# Mutating a nanobody against a DUF1858 protein

The target is a DUF1858 domain-containing protein from Hydrogenothermaceae.

Target sequence: MKKITLQTTIENVLNAYPEAIKFFESKGMYCSTCKGKKHETILYSAVYYGHNPEKFLEELKEFIKKQKSPLKKVK

Starting nanobody, numbered sequentially: EVQLVESGGGQVETGGSLRLSCQASGSISDILMVAWFRQRPGKEREFVATIFLDNDIATYGSSVKGRFTISRDNAKSTVYLQMNSLKPEDTAVYYCYAESRSVVSWGQGTQVTVSS

Modelled complex:
Amino acid sequence: MKKITLQTTIENVLNAYPEAIKFFESKGMYCSTCKGKKHETILYSAVYYGHNPEKFLEELKEFIKKQKSPLKKVK
Amino acid sequence: EVQLVESGGGQVETGGSLRLSCQASGSISDILMVAWFRQRPGKEREFVATIFLDNDIATYGSSVKGRFTISRDNAKSTVYLQMNSLKPEDTAVYYCYAESRSVVSWGQGTQVTVSS
């Protein structure tokens, strides 16, 4: 998995892991907002939407890992 | 561009208090958010606290919530971190961090040492 930190941008996450859009939407960050804010860091975005940034980052990483299960990797 | 200078670090006993300051200069009107991070010995840099400059909403890391308070003095472009009930585990280099629209800036850090 590519390294993801609080300074990573939303755009870079989505470029590497397009499936993460579902995670962001589950946190109230819908696509129209993401397009206008894709240059923002994970830190800024998490706090802007009222989330704890450490927990947000860990949950994002766990979501991405689940999408890389052997069944998903076949695709 | 934004320059950040931390001050207020030092040595203190367990249970003590320190107040860190971060003075911003340069394009300070473009700053959206200021944060504190820390790097404990042998660990990665970790989030401590952040404040939005337009509404003063603050967020804290779980290990410091209830003990640390982030605040600011708008007139002086200074952000503070009040650290109370300090523990040896709080020993770290503390970094000021700022985000403007598309640029991030880091200070050089200030050492905090909490003795047993």

All structures and binding outcomes here are computed predictions, not laboratory measurements.

## The CDRs around target T41 to Y48

What happens when the starting nanobody, the first reference, takes F52→Y in CDR2 and Y97→F in CDR3?

Result: The mutant scores below the reference. Binder F52 lies against Y44, V47 and Y48 on a target helix, and adding a hydroxyl costs it the nonpolar V47. Binder F97 meets target Q7 and L43 just as the tyrosine does. The helix may prefer a plain ring at 52, though either mutation could be responsible.

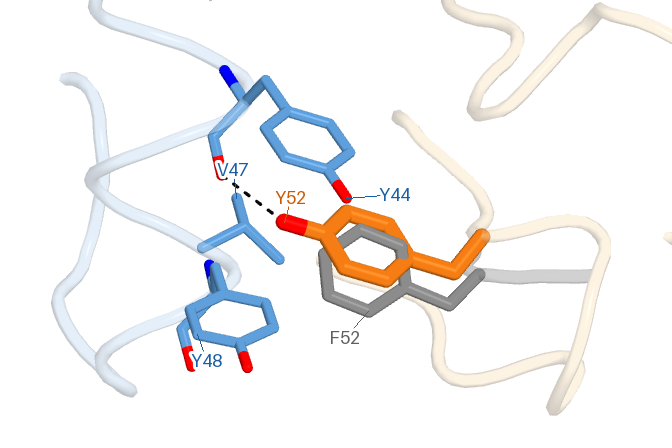
F52→Y beside target Y44, V47 and Y48, with the old side chain gray, the new one orange and the target blue. Dashes in these pictures mark polar contacts in a single prediction; a bond that most other predictions lack is treated as absent in the text.

How does M33→F in CDR1 fare together with F52→M and, in CDR3, E99→Y?

Result: This is a far poorer predicted binder. Binder F33 adds target V47 to the methionine's contacts, but M52 loses the target rings Y44 and Y48. Binder E99's hydrogen bond to target T41 gives way to one from tyrosine to target E40. The new contacts apparently cannot make up for the old.

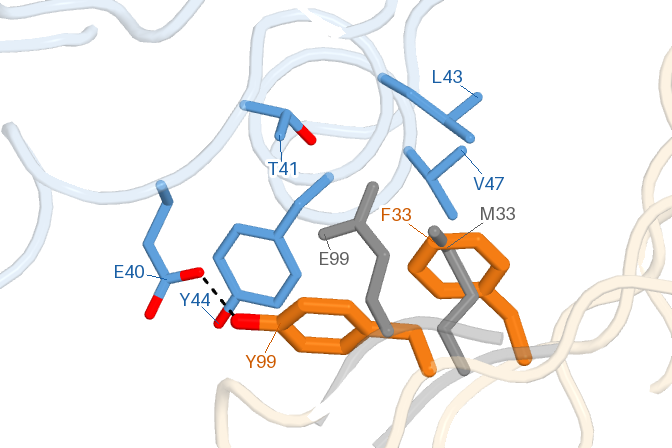
M33→F and E99→Y with target E40, T41, L43, Y44 and V47.

What do T59→S in CDR2, Y97→R and E99→S do?

Result: The mutant ranks far lower, and the model cannot place it reliably. In the reference, binder T59 only grazes the target, while Y97 covers target L43 and E99 bonds to target T41. A charge beside that leucine and a serine too short for the bond are plausible causes.

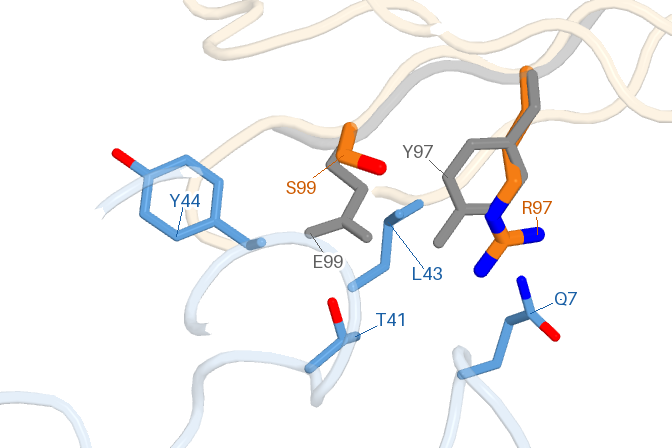
Y97→R and E99→S, laid onto the reference's pose, with target Q7, T41, L43 and Y44.

What comes of M33→L with V104→L in CDR3?

Result: The mutant scores above the reference and takes its place. Binder L33 keeps the methionine's contacts with target L43 and Y44. Where binder V104 hardly reaches target T41, the longer leucine rests against both T41 and Q7. That reach may explain the gain, although neither mutation is tested alone.

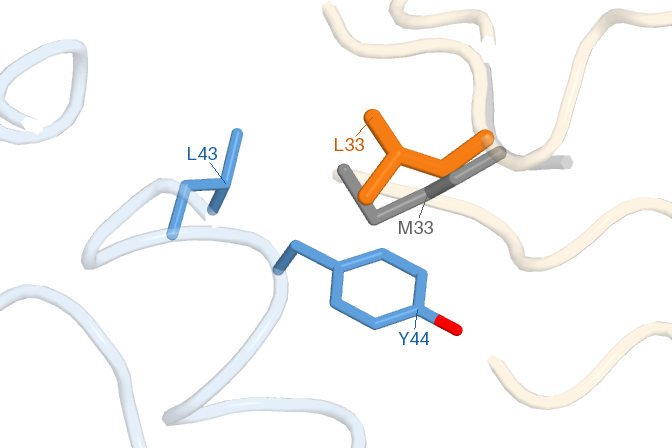
M33→L next to target L43 and Y44.

How does this reference respond to L33→F, F52→Y and E99→V?

Result: By the model, the mutant is much less likely to bind, and its position on the target is uncertain. Valine cannot supply binder E99's hydrogen bond to target T41, and larger side chains at 33 and 52 may crowd target Y44, which both positions touch in the reference.

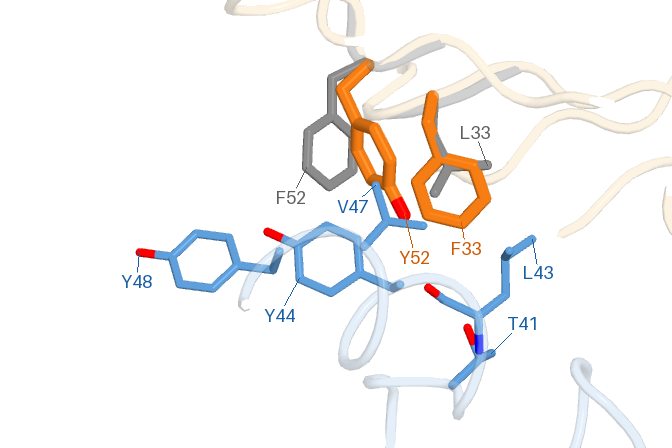
F52→Y and L33→F, overlaid on the reference's pose, with target L43, Y44, V47 and Y48.

What if CDR3 takes Y97→H, E99→M and L104→F?

Result: The set is predicted to be very harmful, and no dependable complex emerges. The original binder residues together cover target Q7, T41 and L43. Losing the glutamate's hydrogen bond while reshaping both neighbours probably spoils that fit.

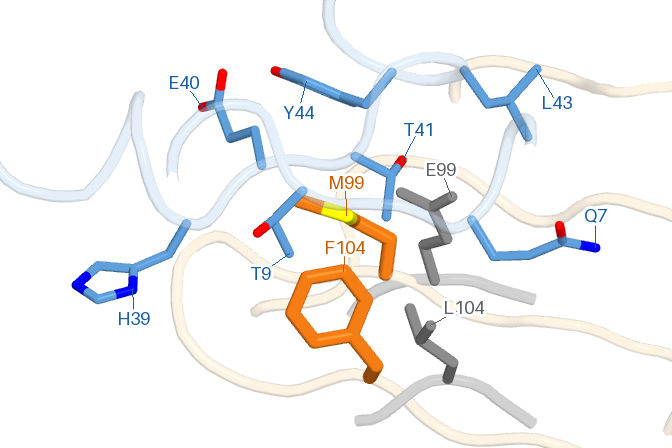
E99→M and L104→F among target residues including Q7, T41 and L43.

## CDR2, the target loop at G50 to N52, and CDR3

What follows from A58→L and T59→F in CDR2, with S102→R in CDR3?

Result: This better predicted binder becomes the reference. Binder T59 rests only on target P53, whereas phenylalanine spreads across target V47, G50, H51, N52 and P53. Binder S62 gains a hydrogen bond to target E54, while binder F47 and T50 give up some packing. Positions 58 and 102 make no steady contact before or after, so the broad ring is the likeliest contributor.

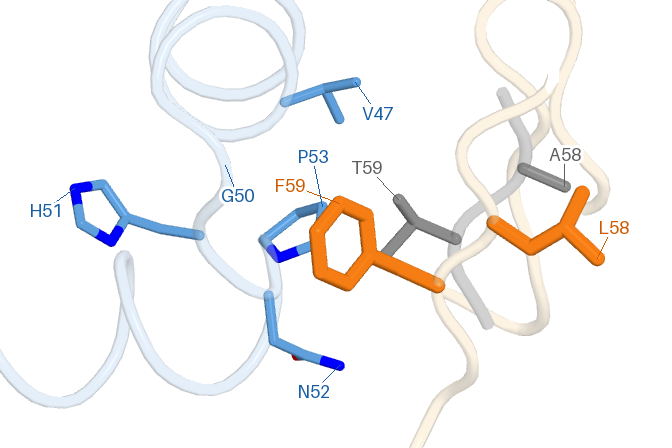
T59→F and A58→L with target V47 and G50 to P53.

Do V34→I in CDR1 and R101→P and V103→Q in CDR3 make a difference?

Result: The mutant ranks lower. None of the original residues holds the target steadily, and the proline merely brushes target H39. Binder Y60 loses its backbone hydrogen bond to target N52, although binder F47 and T50 regain packing. An indirect shift in the fit seems possible.

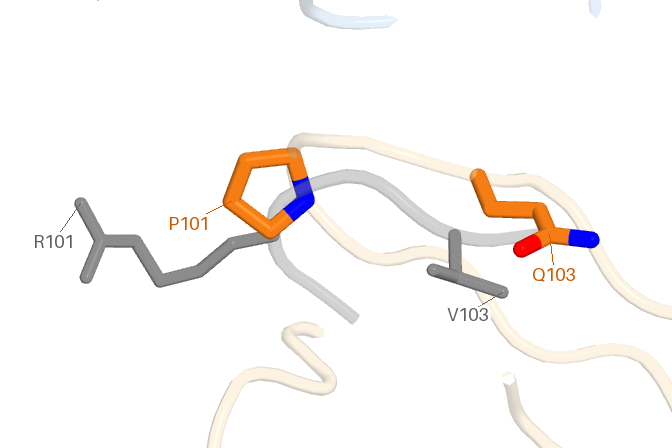
R101→P and V103→Q, with no target residue near enough to draw.

What is the effect of L32→R in CDR1, T50→D in CDR2 and Y97→N?

Result: The mutant scores far below the reference, with no trustworthy placement. In the reference, binder L32 leans on target Y44, and binder T50 skims target V47 and P53. Aspartate would put a charge near those nonpolar groups, and asparagine probably cannot cover target Q7 and L43 as a ring does.

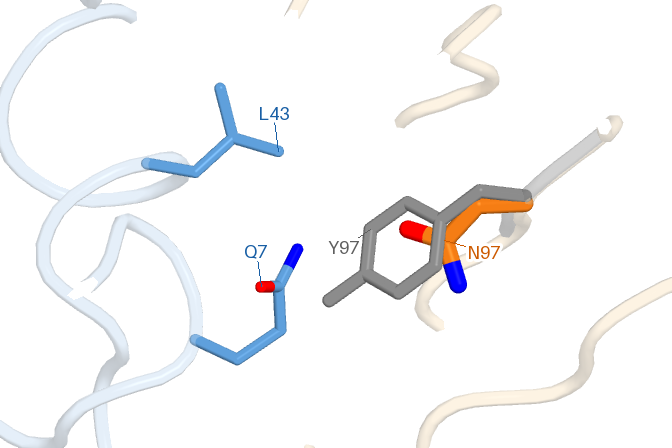
Y97→N, superimposed on the reference's pose, with target Q7 and L43.

Where does a mutant with N55→D in CDR2, F59→T and E99→Y rank?

Result: It ranks far lower, and the model settles on no clear complex. Binder N55 has no steady contact to lose, but the other mutations remove the ring over the target loop and the glutamate bonded to target T41. Disturbing both patches at once may account for the large drop.

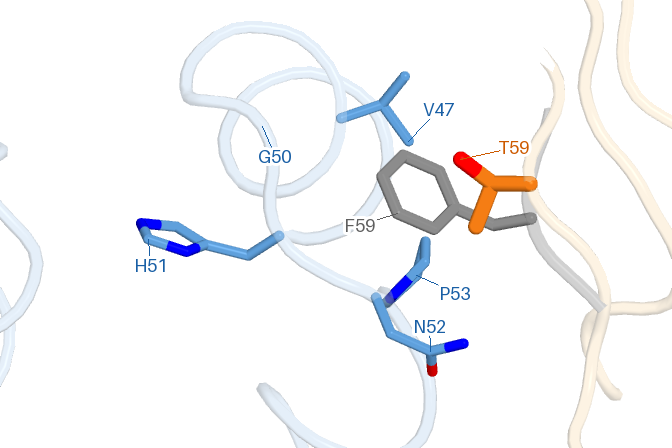
F59→T with target V47 and G50 to P53.

## Target Q7, T41 and the neighbouring helix

How do L33→I, E99→F and L104→K work together?

Result: They are predicted to be strongly harmful. Binder I33 trades target L43 for V47, F99 lies on target L43 and Y44 without bonding to T41, and K104 lets go of target Q7. A new salt bridge from binder R101 to target E40 appears to be poor compensation.

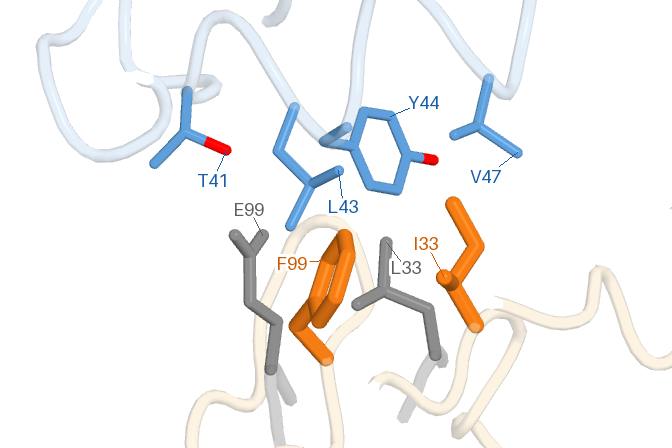
E99→F and L33→I with target T41, L43, Y44 and V47.

What about L32→F, Y97→P and E99→G?

Result: Binding is far less likely, by the model. Binder F32 still touches target Y44, but proline and glycine keep none of their predecessors' contacts with target Q7, L43 and T41, and may also distort the base of CDR3. Binder R101 picks up target contacts, including a backbone hydrogen bond with T41, without rescuing the mutant.

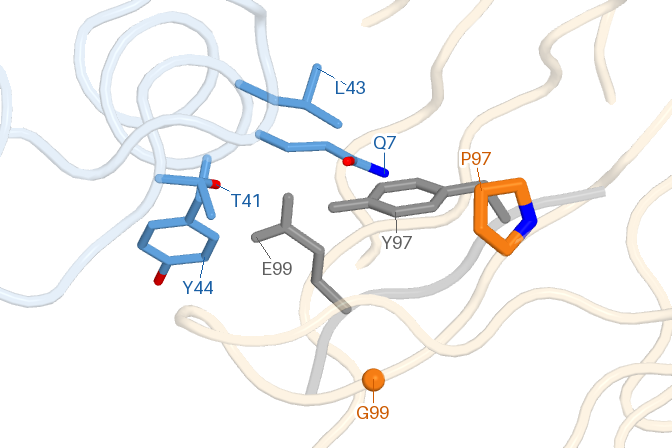
E99→G and Y97→P with target Q7, T41, L43 and Y44.

What happens when F59→T and L104→V restore two starting residues?

Result: The mutant scores below the reference. Binder T59 retains only target P53, V104 scarcely reaches target T41, and S62 loses its hydrogen bond to target E54. This suggests that at least one of the larger side chains earns its place, without showing which.

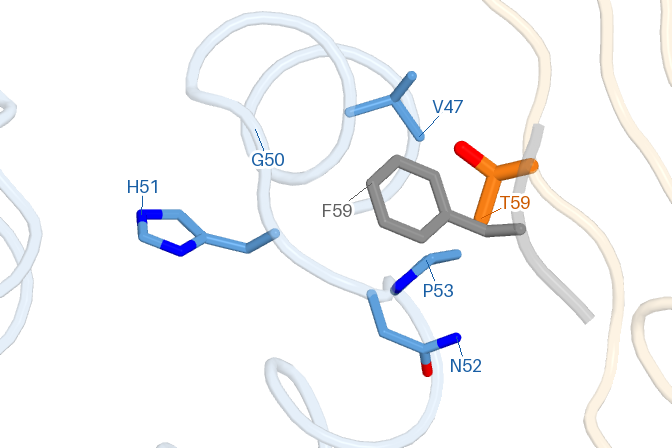
F59→T beside target V47, G50, H51, N52 and P53.

How does CDR1 respond to L32→R and L33→D?

Result: The pair makes a poorer predicted binder. Binder R32 stays on target Y44 and adds a salt bridge to target E40. However, D33 all but loses the leucine's contact with target L43 and Y44, and binder S62 no longer bonds to target E54. A short, charged side chain seems ill suited to this hydrophobic patch.

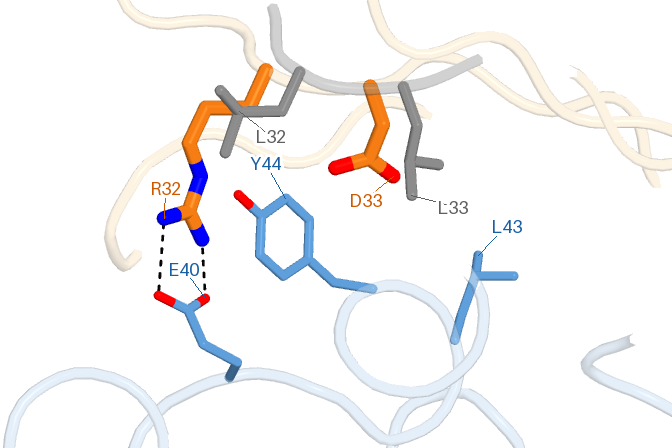
L32→R and L33→D with target E40, L43 and Y44.

What do L33→I and A35→I in CDR1 do alongside F52→N?

Result: This mutant ranks much lower. Binder I35 gains packing against target L43 as I33 shifts from it toward target V47 and Y48. The small, polar binder N52 loses target Y44 and only grazes V47 and Y48. Binder L32, F37 and Y60 also lose contacts, so the missing ring may be part of a wider disturbance.

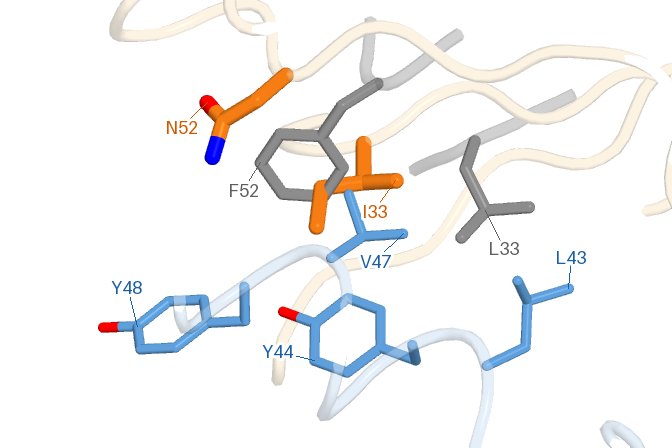
L33→I and F52→N with target L43, Y44, V47 and Y48.

## CDR positions in and around the contact surface

What comes of I57→A in CDR2, with S100→A and R101→P in CDR3?

Result: The combination is predicted to be helpful and becomes the reference. None of these binder positions touches the target steadily before or after, so contacts do not explain the gain. Proline may stiffen CDR3, but it also appears in an earlier mutant that ranks lower.

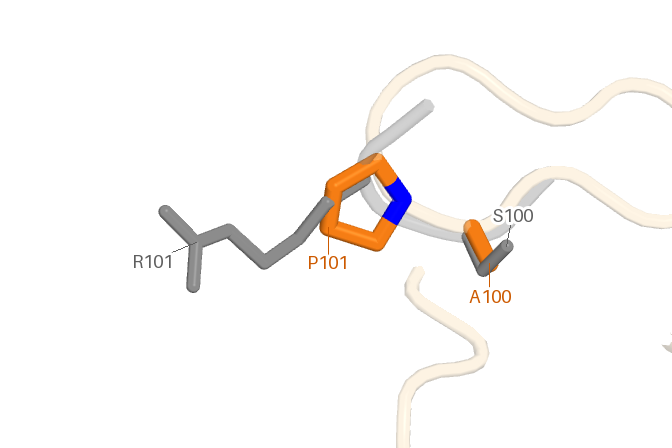
R101→P and S100→A, with no target residue within drawing distance.

How does the nanobody fare with L32→F, T50→L and L104→A?

Result: It is less likely to bind, by the model. Binder F32 keeps target Y44, and L50 turns glancing contacts with target L43 and V47 into packing. Alanine at 104 loses target Q7 and T41, which may outweigh that gain.

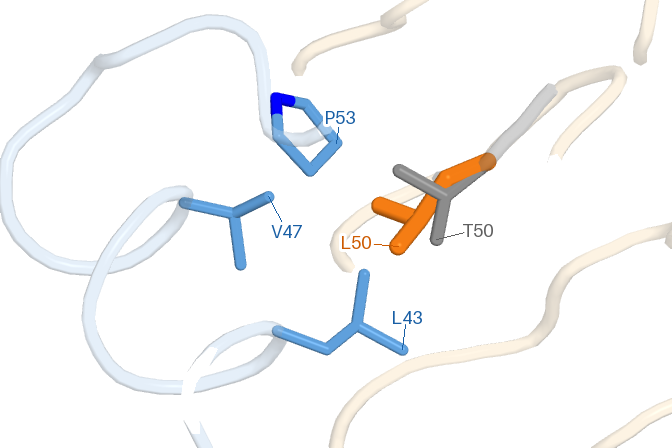
T50→L with target L43, V47 and P53.

What is the effect of F59→P, R102→L and L104→M?

Result: The mutant scores below the reference. Binder P59 touches target V47 and P53 but misses the loop between them, and M104 keeps target Q7 but loses T41. Closer contact between binder L102 and target H39 seems not to offset these losses.

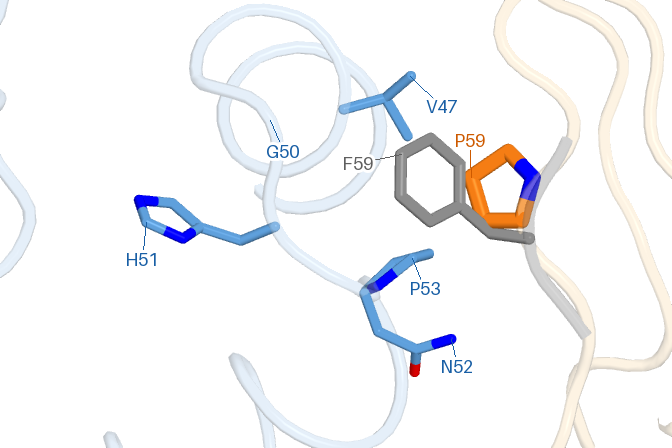
F59→P with target V47 and G50 to P53.

## The whole interface

The best design carries M33→L, I57→A, A58→L, T59→F, S100→A, R101→P, S102→R and V104→L. It ranks far higher than the starting nanobody, and its interface is predicted with confidence.

Final sequence: EVQLVESGGGQVETGGSLRLSCQASGSISDILLVAWFRQRPGKEREFVATIFLDNDALFYGSSVKGRFTISRDNAKSTVYLQMNSLKPEDTAVYYCYAEAPRVLSWGQGTQVTVSS

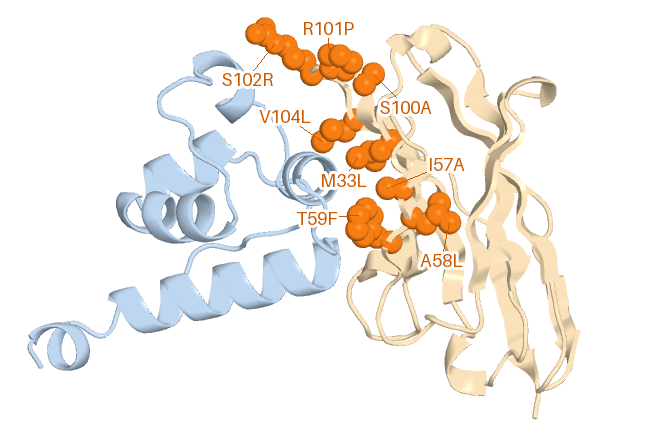
The final complex, with the target pale blue, the binder pale orange and side chains that differ from the start as orange spheres.

The predictions favor hydrophobic cover for target L43, Y44, V47 and Y48, supplied by binder L32, L33 and the ring of F52. They also favor a broad aromatic side chain at binder 59, spanning target V47 and G50 to P53. Around target Q7, T41 and L43, the preferred CDR3 has tyrosine at 97, a hydrogen-bonding glutamate at 99 and leucine's reach at 104.

The binder's framework completes the modelled interface. Its F37 and F47 meet target L6, W106 meets target Q7, Y60 and S62 hydrogen-bond to target N52 and E54 respectively, and E44 forms a salt bridge with target K3.

The predictions disfavor shrinking binder 52, 59, 97 or 104, placing charges against the hydrophobic patch, and trading established contacts for bonds to target E40. Because mutations are always tested in groups, these preferences are inferences. The most consistent is to keep binder E99, since every mutant that replaces it ranks far lower.